# An antibody Fv against a bacterial-like globin from *Methyloversatilis*

Target globin: MTSGATRPPSMFQQIGGEAPLRRLVNAFYDIVETHPDGAPVHALHQHGFGVAHLREAQFEFLCGFLGGPRYYAERMGHANLRQMHAHVAISQEEIVSWLRCMVHAIEATDIPMDVAPKLMQHLTRAAEALKNRP

Starting Fv: VH: QVQLVESGGGVVQPGRSLRLSCAASGFLFGWRDMHWVRQTTGKGLEWVAIITSDGSNKYYADSVKGRLTISRDNSKNTLYLQMNSLRVEDTALYYCARAVLYGYPGSNALNIWGQGTMVTVSS VL: DIQMTQSPSTLSASVGDRVTITCRASQSISSYLAWYQQKPGKAPNLLIYKASTLQSGVPSRFSGSGSGTEFTLTISSLQPDDFATYYCQQYNSGFTFGQGTRVEIK

Predicted structure:
């Protein structure tokens, strides 16, 4: 059967798979640490989460979230984003900071611009789902 | 390659209308506040209007309120300026410009500019 | 409206000179000030925003300082590429440009 020939590609496939996504995640965290828009997210990272651990975890999660390999769920036994962030205060300020850093990262890497708006829609839904403070 | 390209300028009589367009490419257009700025030899640079990234808020210079309307179509990466009831003093080179992604909406410097489109209003 | 006044209007300088341009606001604009460079036939280019933050790709010989009502753009060692007109702009309340400062070769 040729079922895969008529299916629309996943967001993961549309951005080019693991290598572009890893470049995006690395650019994102570099921007979080250095760009003024990243200050709220950077402050969360400095409260004991470690930047290197966050890069790999974010990459693994986003692979599965965008329709690729489910590395995070396989390693952790689940991918419950709200549960993983229950100890961290996440307000609109942190959500906006995170999304703005992703805009910078997408524009600084090789994500195709005809795909980038859809990618931002997916990322916005994920980020807004993590909000746990007004 | 980040680019803004204006079009739609021309020579018109007072009281007539023009519609300017600005085609954007190479960046996430729907995440940037956008402006129109005009320039003359006599008055230099003069801000005209701003529209927020999602189109929800629009603000105008007093000199153009009620006559000029800014709009955007994020699905087409295009900014517009509808210019009605044009006056001789509206004669200028019109630039579209992109705000930096920093701070709060409506209060940003302009980090990308187009080449401008010339509007001449004369009898 | 907040008026922005630049001084001087025209400045003659040689390559290697330290150049200082000032911009004064009619009321406090906090640090919401930008500097632009414009060459003939070209659009303005952003040099500095938030009074002192250098835009990406702008040479480090450019610097900005000030807050409130008085602001300064400094070019530490003028290069041939720096002969241009410079504009300040406030974006604290509305958007207002200064009248420009033309830097020309001595």
């Amino acid at each position: 059967m040729t079922s895969g020939a008529t299916r629309p590609p996943s967001m993961f496939q549309q951005i080019g798979g693991e290598a572009p996504l890893r470049r995006l995640v690395n650019a994102f965290y570099d921007i979080v640490e250095t760009h003024p828009d990243g200050a709220p997210v950077h402050a969360l990272h400095q409260h004991g989460f470690g930047v290197a651990h966050l890069r790999e975890a974010q990459f693994e999660f986003l692979c599965g979230f965008l329709g690729g390999p489910r590395y995070y769920a396989e390693r952790m036994g689940h991918a419950n984003l709200r549960q993983m962030h229950a100890h961290v205060a996440i307000s609109q300020e942190e959500i906006v900071s995170w999304l703005r850093c992703m805009v910078h990262a997408i524009e600084a890497t090789d994500i195709p611009m005809d795909v980038a708006p859809k990618l931002m829609q997916h990322l916005t839904r994920a980020a807004e789902a993590l909000k746990n403070r007004p | 390659q980040v680019q803004l390209v204006e079009s739609g300028g021309g020579v018109v009589q007072p009281g007539r209308s023009l519609r300017l367009s600005c085609a954007a490419s190479g960046f996430l257009f729907g995440w940037r506040d956008m402006h129109w700025v005009r320039q003359t030899t006599g008055k230099g640079l003069e801000w005209v209007a701003i529209i927020t990234s999602d189109g929800s808020n629009k603000y105008y210079a007093d000199s153009v309120k009620g006559r000029l309307t800014i709009s955007r179509d994020n699905s087409k990466n295009t900014l517009y300026l509808q210019m009605n009831s044009l006056r001789v003093e509206d004669t200028a080179l019109y630039y579209c410009a992109r705000a930096v992604l920093y701070g709060y909406p409506g209060s940003n410097a302009l980090n990308i500019w187009g080449q401008g489109t010339m509007v001449t209003v004369s009898s | 409206d907040i008026q922005m006044t630049q001084s001087p209007s025209t400045l003659s300088a040689s390559v290697g000179d330290r150049v200082t341009i000032t911009c004064r606001a009619s009321q406090s604009i906090s640090s919401y000030l930008a500097w632009y460079q414009q060459k003939p036939g070209k659009a303005p280019n952003l040099l500095i925003y938030k009074a002192s933050t250098l835009q990406s790709g702008v040479p480090s010989r450019f610097s900005g300082s000030g807050s409130g009502t008085e602001f300064t753009l400094t070019i530490s060692s003028l290069q041939p590429d720096d002969f241009a007109t410079y504009y300040c702009q406030q974006y604290n309340s509305g958007f207002t440009f200064g009248q420009g400062t033309r830097v020309e070769i001595k």

## The site

The Fv is modelled against a mostly helical surface of the globin. In CDR-H1, heavy Leu28 lies against target Val103, Ile106, Ala116, Pro117 and Met120, and its backbone hydrogen-bonds to target Glu107. Heavy Trp31 covers target Leu99, Val103 and Met120, while heavy Arg32 forms a salt bridge with target Glu107. In CDR-H3, heavy Leu101 rests on target Arg100, Val103 and His104, heavy Tyr102 meets target Pro36, and the backbone of heavy Gly103 hydrogen-bonds to target Arg100.

Every structure and effect described here is a prediction, and none rests on a binding measurement. Residues are numbered sequentially along each chain, not by an antibody scheme. Each variant is compared with the parent, the best design up to that point.

## CDR-H3 and the other heavy-chain loops

The first variant has lysine in place of heavy Leu101 and glutamate in place of heavy Tyr102. It is predicted to bind far more weakly. Both original side chains make nonpolar contacts, which charged replacements would probably serve poorly, but the variant has no reliable pose to confirm this.

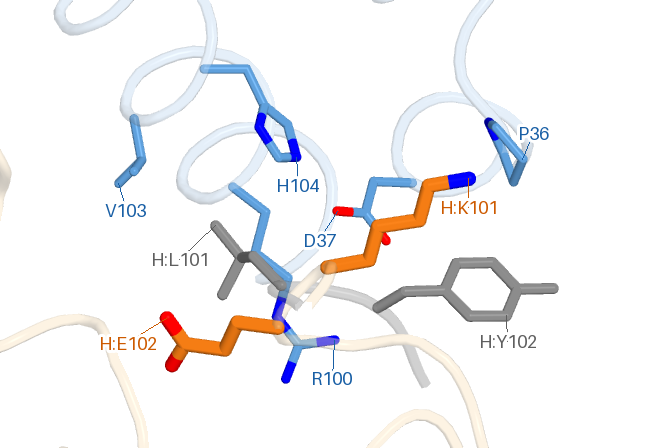
Lysine at heavy 101 and glutamate at heavy 102 near target Pro36, Arg100, Val103 and His104, with old side chains gray, new ones orange and target residues blue. The close-ups each come from a single predicted structure, whose polar contacts are dashed; the discussion ignores those that don't recur across predictions.

The next heavy-chain variant combines leucine in place of Phe27, tyrosine in place of Arg32, glutamate in place of Leu101 and aspartate in place of Gly103. Predicted affinity decreases sharply, and the complex cannot be modelled with confidence. The variant gives up both the charge that pairs with target Glu107 and the leucine on target Val103, so no one mutation can be blamed.

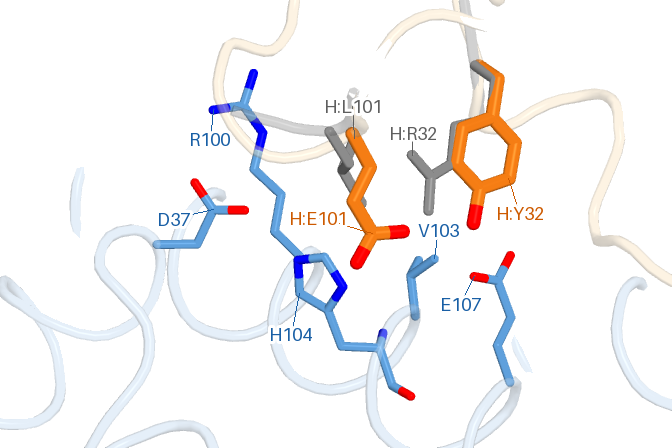
Glutamate at heavy 101 and tyrosine at heavy 32, laid onto the parent's pose near target Arg100, Val103, His104 and Glu107.

Another heavy-chain set places aspartate in place of Gly30, arginine in place of Thr52, aspartate in place of Tyr102 and proline in place of Tyr104. This variant is predicted to bind more tightly and becomes the parent. The contacts do not explain why. Heavy positions 30 and 52 make no steady contact before or after, heavy 104 loses a faint touch on target Arg100, and heavy 102 trades packing on target Pro36 for a place near the like-charged target Asp37.

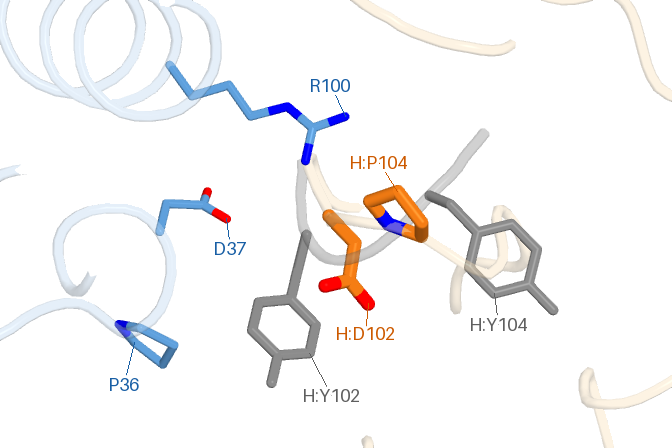
Aspartate at heavy 102 and proline at heavy 104, with target Pro36, Asp37 and Arg100.

With alanine in place of Gly26, tryptophan in place of both Leu28 and Leu101, and aspartate in place of Gly103, all in the heavy chain, the design scores far below the parent. No dependable pose emerges. The two leucines fit against nonpolar groups on the target helices, where the much larger indole rings may lack room, although the other mutations could contribute.

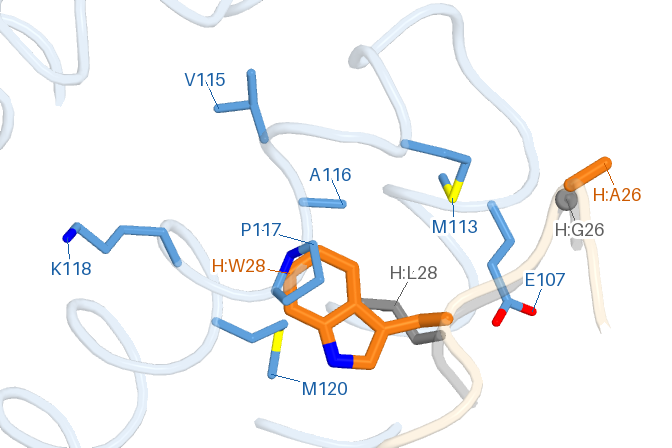
Tryptophan at heavy 28 and alanine at heavy 26, laid onto the parent's pose near target Glu107, Met113, Ala116, Pro117 and Met120.

Glycine in place of heavy Ala99, together with alanine in place of heavy Leu110, is predicted to strengthen binding, and both are carried forward. Neither CDR-H3 position makes steady contact with the target in either form. Smaller side chains may let the loop settle more favorably, but the contacts offer no evidence for this.

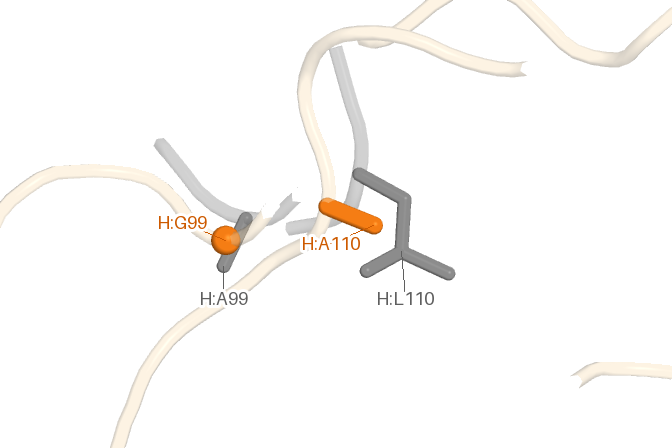
Glycine at heavy 99 and alanine at heavy 110, with no target residue close enough to draw.

The following variant carries glutamate in place of heavy Phe27, tyrosine in place of heavy Leu101, phenylalanine in place of heavy Gly103 and tryptophan in place of light Tyr49. Its predicted affinity is much lower, and its placement is uncertain. In the parent, heavy Phe27 lies against target Glu107, which could repel a glutamate. Two new aromatic rings might also crowd target Arg100, while light Tyr49 only grazes target His35 to begin with.

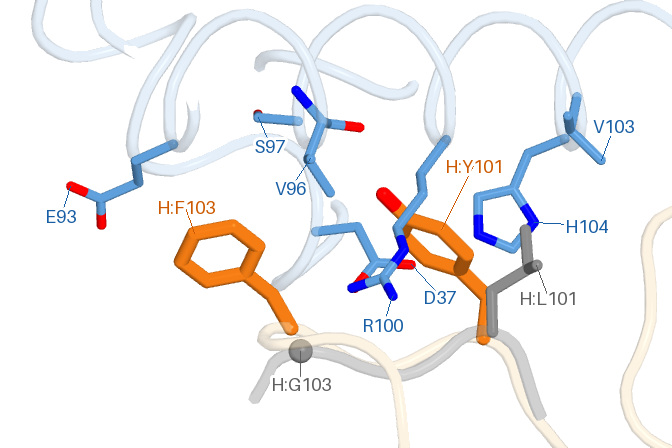
Tyrosine at heavy 101 and phenylalanine at heavy 103, laid onto the parent's pose near target Asp37, Val96, Arg100, Val103 and His104.

Lysine in place of heavy Arg98, paired with isoleucine in place of heavy Gly103, is predicted to weaken binding. The lysine loses the arginine's marginal contact with target Glu107. The isoleucine presses against target Asp37 and Arg100, where glycine only brushed the latter. Added contact need not help: a greasy side chain may shield these charged groups from water, or the loop may need glycine's flexibility. The pairing leaves the cause open.

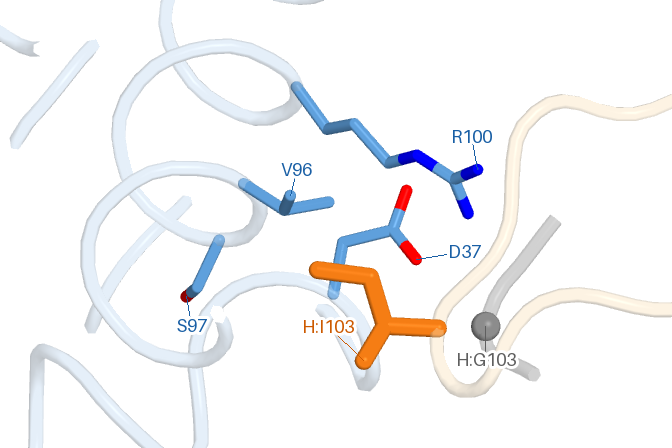
Isoleucine at heavy 103 beside target Asp37, Val96, Ser97 and Arg100.

## CDR-H1 and target Glu107

Valine in place of heavy Leu28 scores below the parent. The backbone hydrogen bond to target Glu107 survives, and valine lies against target Val103 and Glu107, but the contacts with target Ile106, Ala116, Pro117 and Met120 disappear. Valine is one carbon shorter and branches closer to the backbone, so it apparently cannot fill this hydrophobic patch as leucine does.

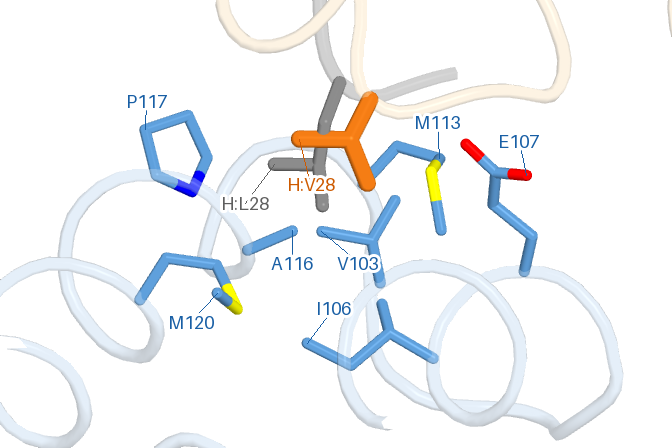
Valine at heavy 28, with target Val103, Ile106, Glu107, Ala116, Pro117 and Met120.

With serine in place of heavy Arg32, predicted affinity decreases steeply, and no convincing complex is found. Serine has neither the length nor the positive charge to reproduce the salt bridge with target Glu107. Because this mutation stands alone, it suggests that the arginine anchors the interface, and that its loss could suffice to explain the earlier variant with tyrosine here.

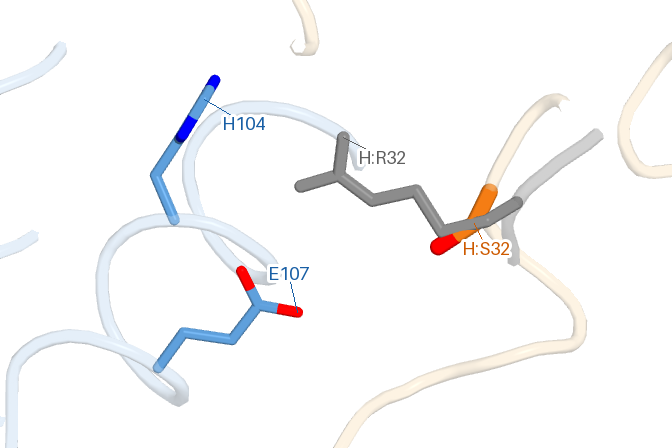
Serine at heavy 32 near target His104 and Glu107.

A further variant has serine in place of heavy Gly26, tyrosine in place of heavy Phe27, phenylalanine in place of heavy Arg98 and tryptophan in place of light Tyr49. It is predicted to bind much more weakly. In the parent, heavy Phe27 rests on target Glu107, while heavy Gly26, heavy Arg98 and light Tyr49 only skim target Met113, Glu107 and His35, respectively. These modest contacts do not account for so large a loss, and the variant has no trustworthy pose to inspect.

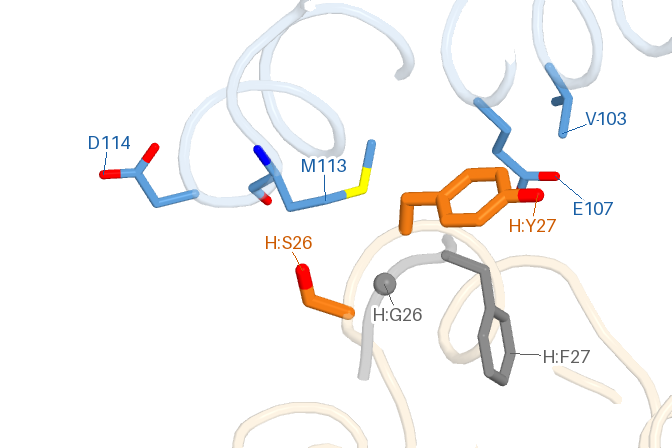
Tyrosine at heavy 27 and serine at heavy 26, laid onto the parent's pose near target Val103, Glu107, Met113 and Asp114.

## The contacts around target Val103

Glycine in place of heavy Leu101 is predicted to weaken binding greatly. Packing against target Arg100, Val103 and His104 gives way to a slight touch on target Asp37, and a new hydrogen bond from heavy Arg32 to target His104 does not compensate. Taken with the charged and aromatic replacements, which all came with other mutations, this points to a need for a medium-sized aliphatic side chain.

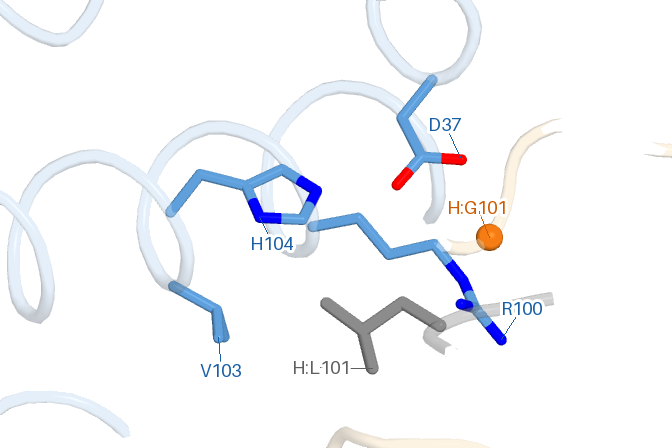
Glycine at heavy 101, with target Asp37, Arg100, Val103 and His104.

Predicted affinity is far lower with histidine in place of heavy Leu28 and threonine in place of heavy Arg32. The binding mode is unresolved. Histidine brings a polar ring to the hydrophobic patch, and threonine cannot form the salt bridge with target Glu107. Since losing the arginine alone is so costly, the variant says little about histidine itself.

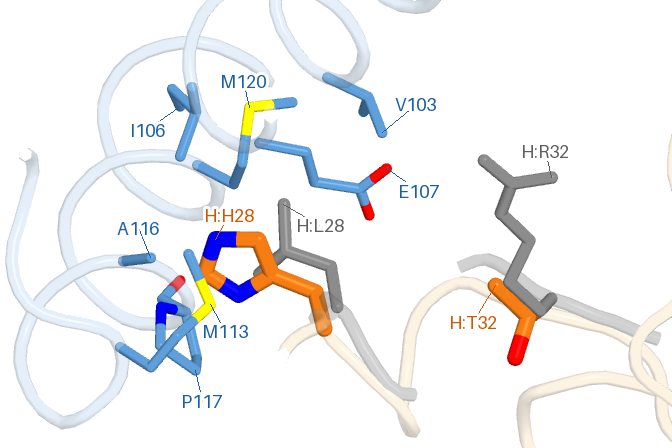
Histidine at heavy 28 and threonine at heavy 32, laid onto the parent's pose near target Val103, Ile106, Glu107 and Met120.

## The periphery of the interface

Leucine in place of both heavy Phe27 and heavy Asp102, arginine in place of light Tyr49 and aspartate in place of light Thr53 together score far below the parent. The model cannot place this variant confidently. In the parent, heavy Asp102 lies just within reach of target Asp37 and Arg100, and the two light residues graze target His35 and Pro36. Rearranged charges along this edge, or the loss of the ring against target Glu107, could be responsible.

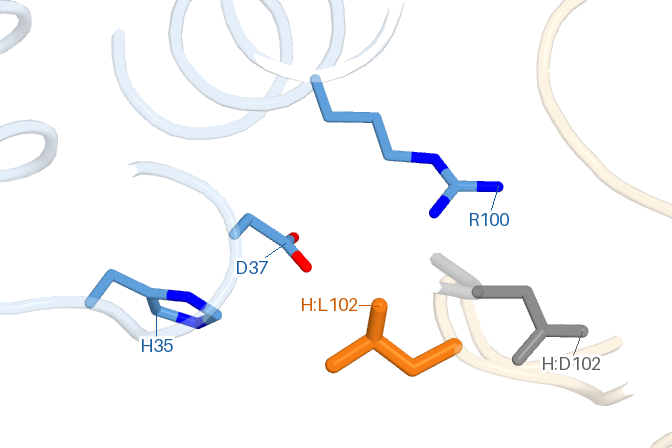
Leucine at heavy 102 near target His35, Asp37 and Arg100.

Predicted affinity increases with glycine in place of heavy Ser107, and this variant becomes the parent. Neither residue makes steady contact with the target, so the effect is presumably indirect. Glycine allows backbone angles unfavorable to other residues and may help CDR-H3 adopt its bound shape.

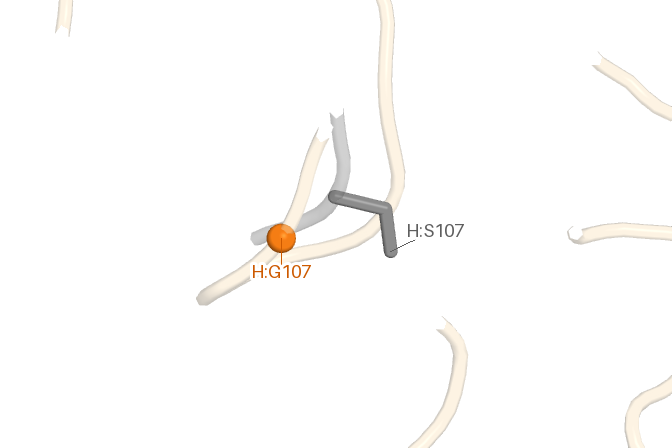
Glycine at heavy 107, with no target residue near enough to be shown.

The variant with glutamine in place of heavy Phe27 and glycine in place of light Ser56 is predicted to bind more weakly. The glutamine leaves target Glu107, hydrogen-bonds to the backbone of target Ile106, Thr109 and Ile111, and lies against target Ile106, Met113 and Ala116. Heavy Arg98 also gains a salt bridge with target Glu107. However, heavy Leu28 loses its backbone hydrogen bond to that glutamate, and light 56 loses its faint contact with target His35. The new polar contacts may come at the price of shifting CDR-H1, although the two mutations cannot be separated.

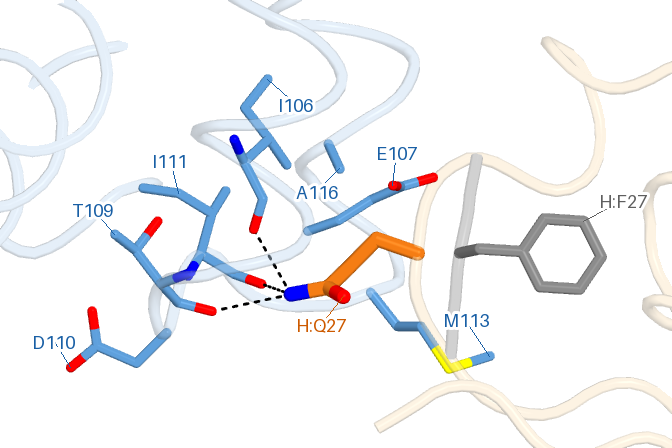
Glutamine at heavy 27 among target Ile106, Glu107, Thr109, Ile111, Met113 and Ala116.

## The best design and what the target favors

The best design is the variant that introduces glycine at heavy 107: VH: QVQLVESGGGVVQPGRSLRLSCAASGFLFDWRDMHWVRQTTGKGLEWVAIIRSDGSNKYYADSVKGRLTISRDNSKNTLYLQMNSLRVEDTALYYCARGVLDGPPGGNAANIWGQGTMVTVSS VL: DIQMTQSPSTLSASVGDRVTITCRASQSISSYLAWYQQKPGKAPNLLIYKASTLQSGVPSRFSGSGSGTEFTLTISSLQPDDFATYYCQQYNSGFTFGQGTRVEIK

It also carries heavy Asp30, Arg52, Gly99, Asp102, Pro104 and Ala110, with the light chain unchanged. Its predicted affinity is far higher than that of the starting Fv, and its interface is modelled with confidence. Heavy Asp102 now forms a salt bridge with target Arg100 while remaining near target Asp37. Heavy Leu101 adds a backbone hydrogen bond to target Arg100, and light Thr53 rests on target Pro36.

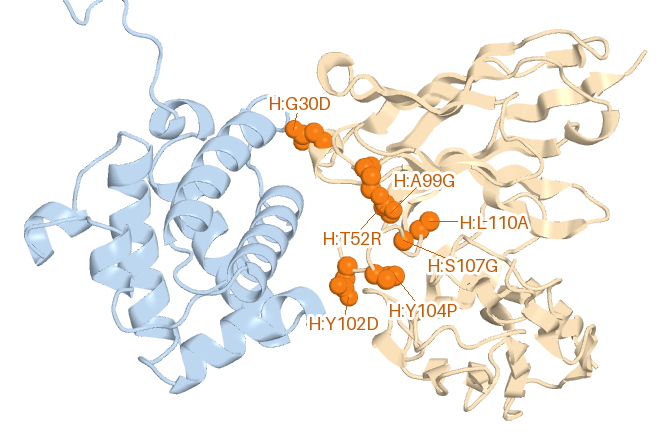
The whole final complex, with the target pale blue, the binder pale orange and side chains that differ from the start as orange spheres.

The predictions favor leucine at heavy 28 to fill the patch between target Val103 and Met120, leucine at heavy 101 against target Arg100, Val103 and His104, and a long, positive side chain, arginine, at heavy 32 to pair with target Glu107. Heavy Trp31 completes the hydrophobic contact but is never varied. Aspartate is accommodated at heavy 102, and small residues are favored at heavy 107 and, as a pair, at heavy 99 and 110, away from the target.

The predictions disfavor shortening either leucine or removing the charge at heavy 32. Less certainly, since the evidence comes from combined mutations, they argue against charged or aromatic residues at heavy 101, large or polar rings at heavy 28, and replacing heavy Phe27 or Gly103.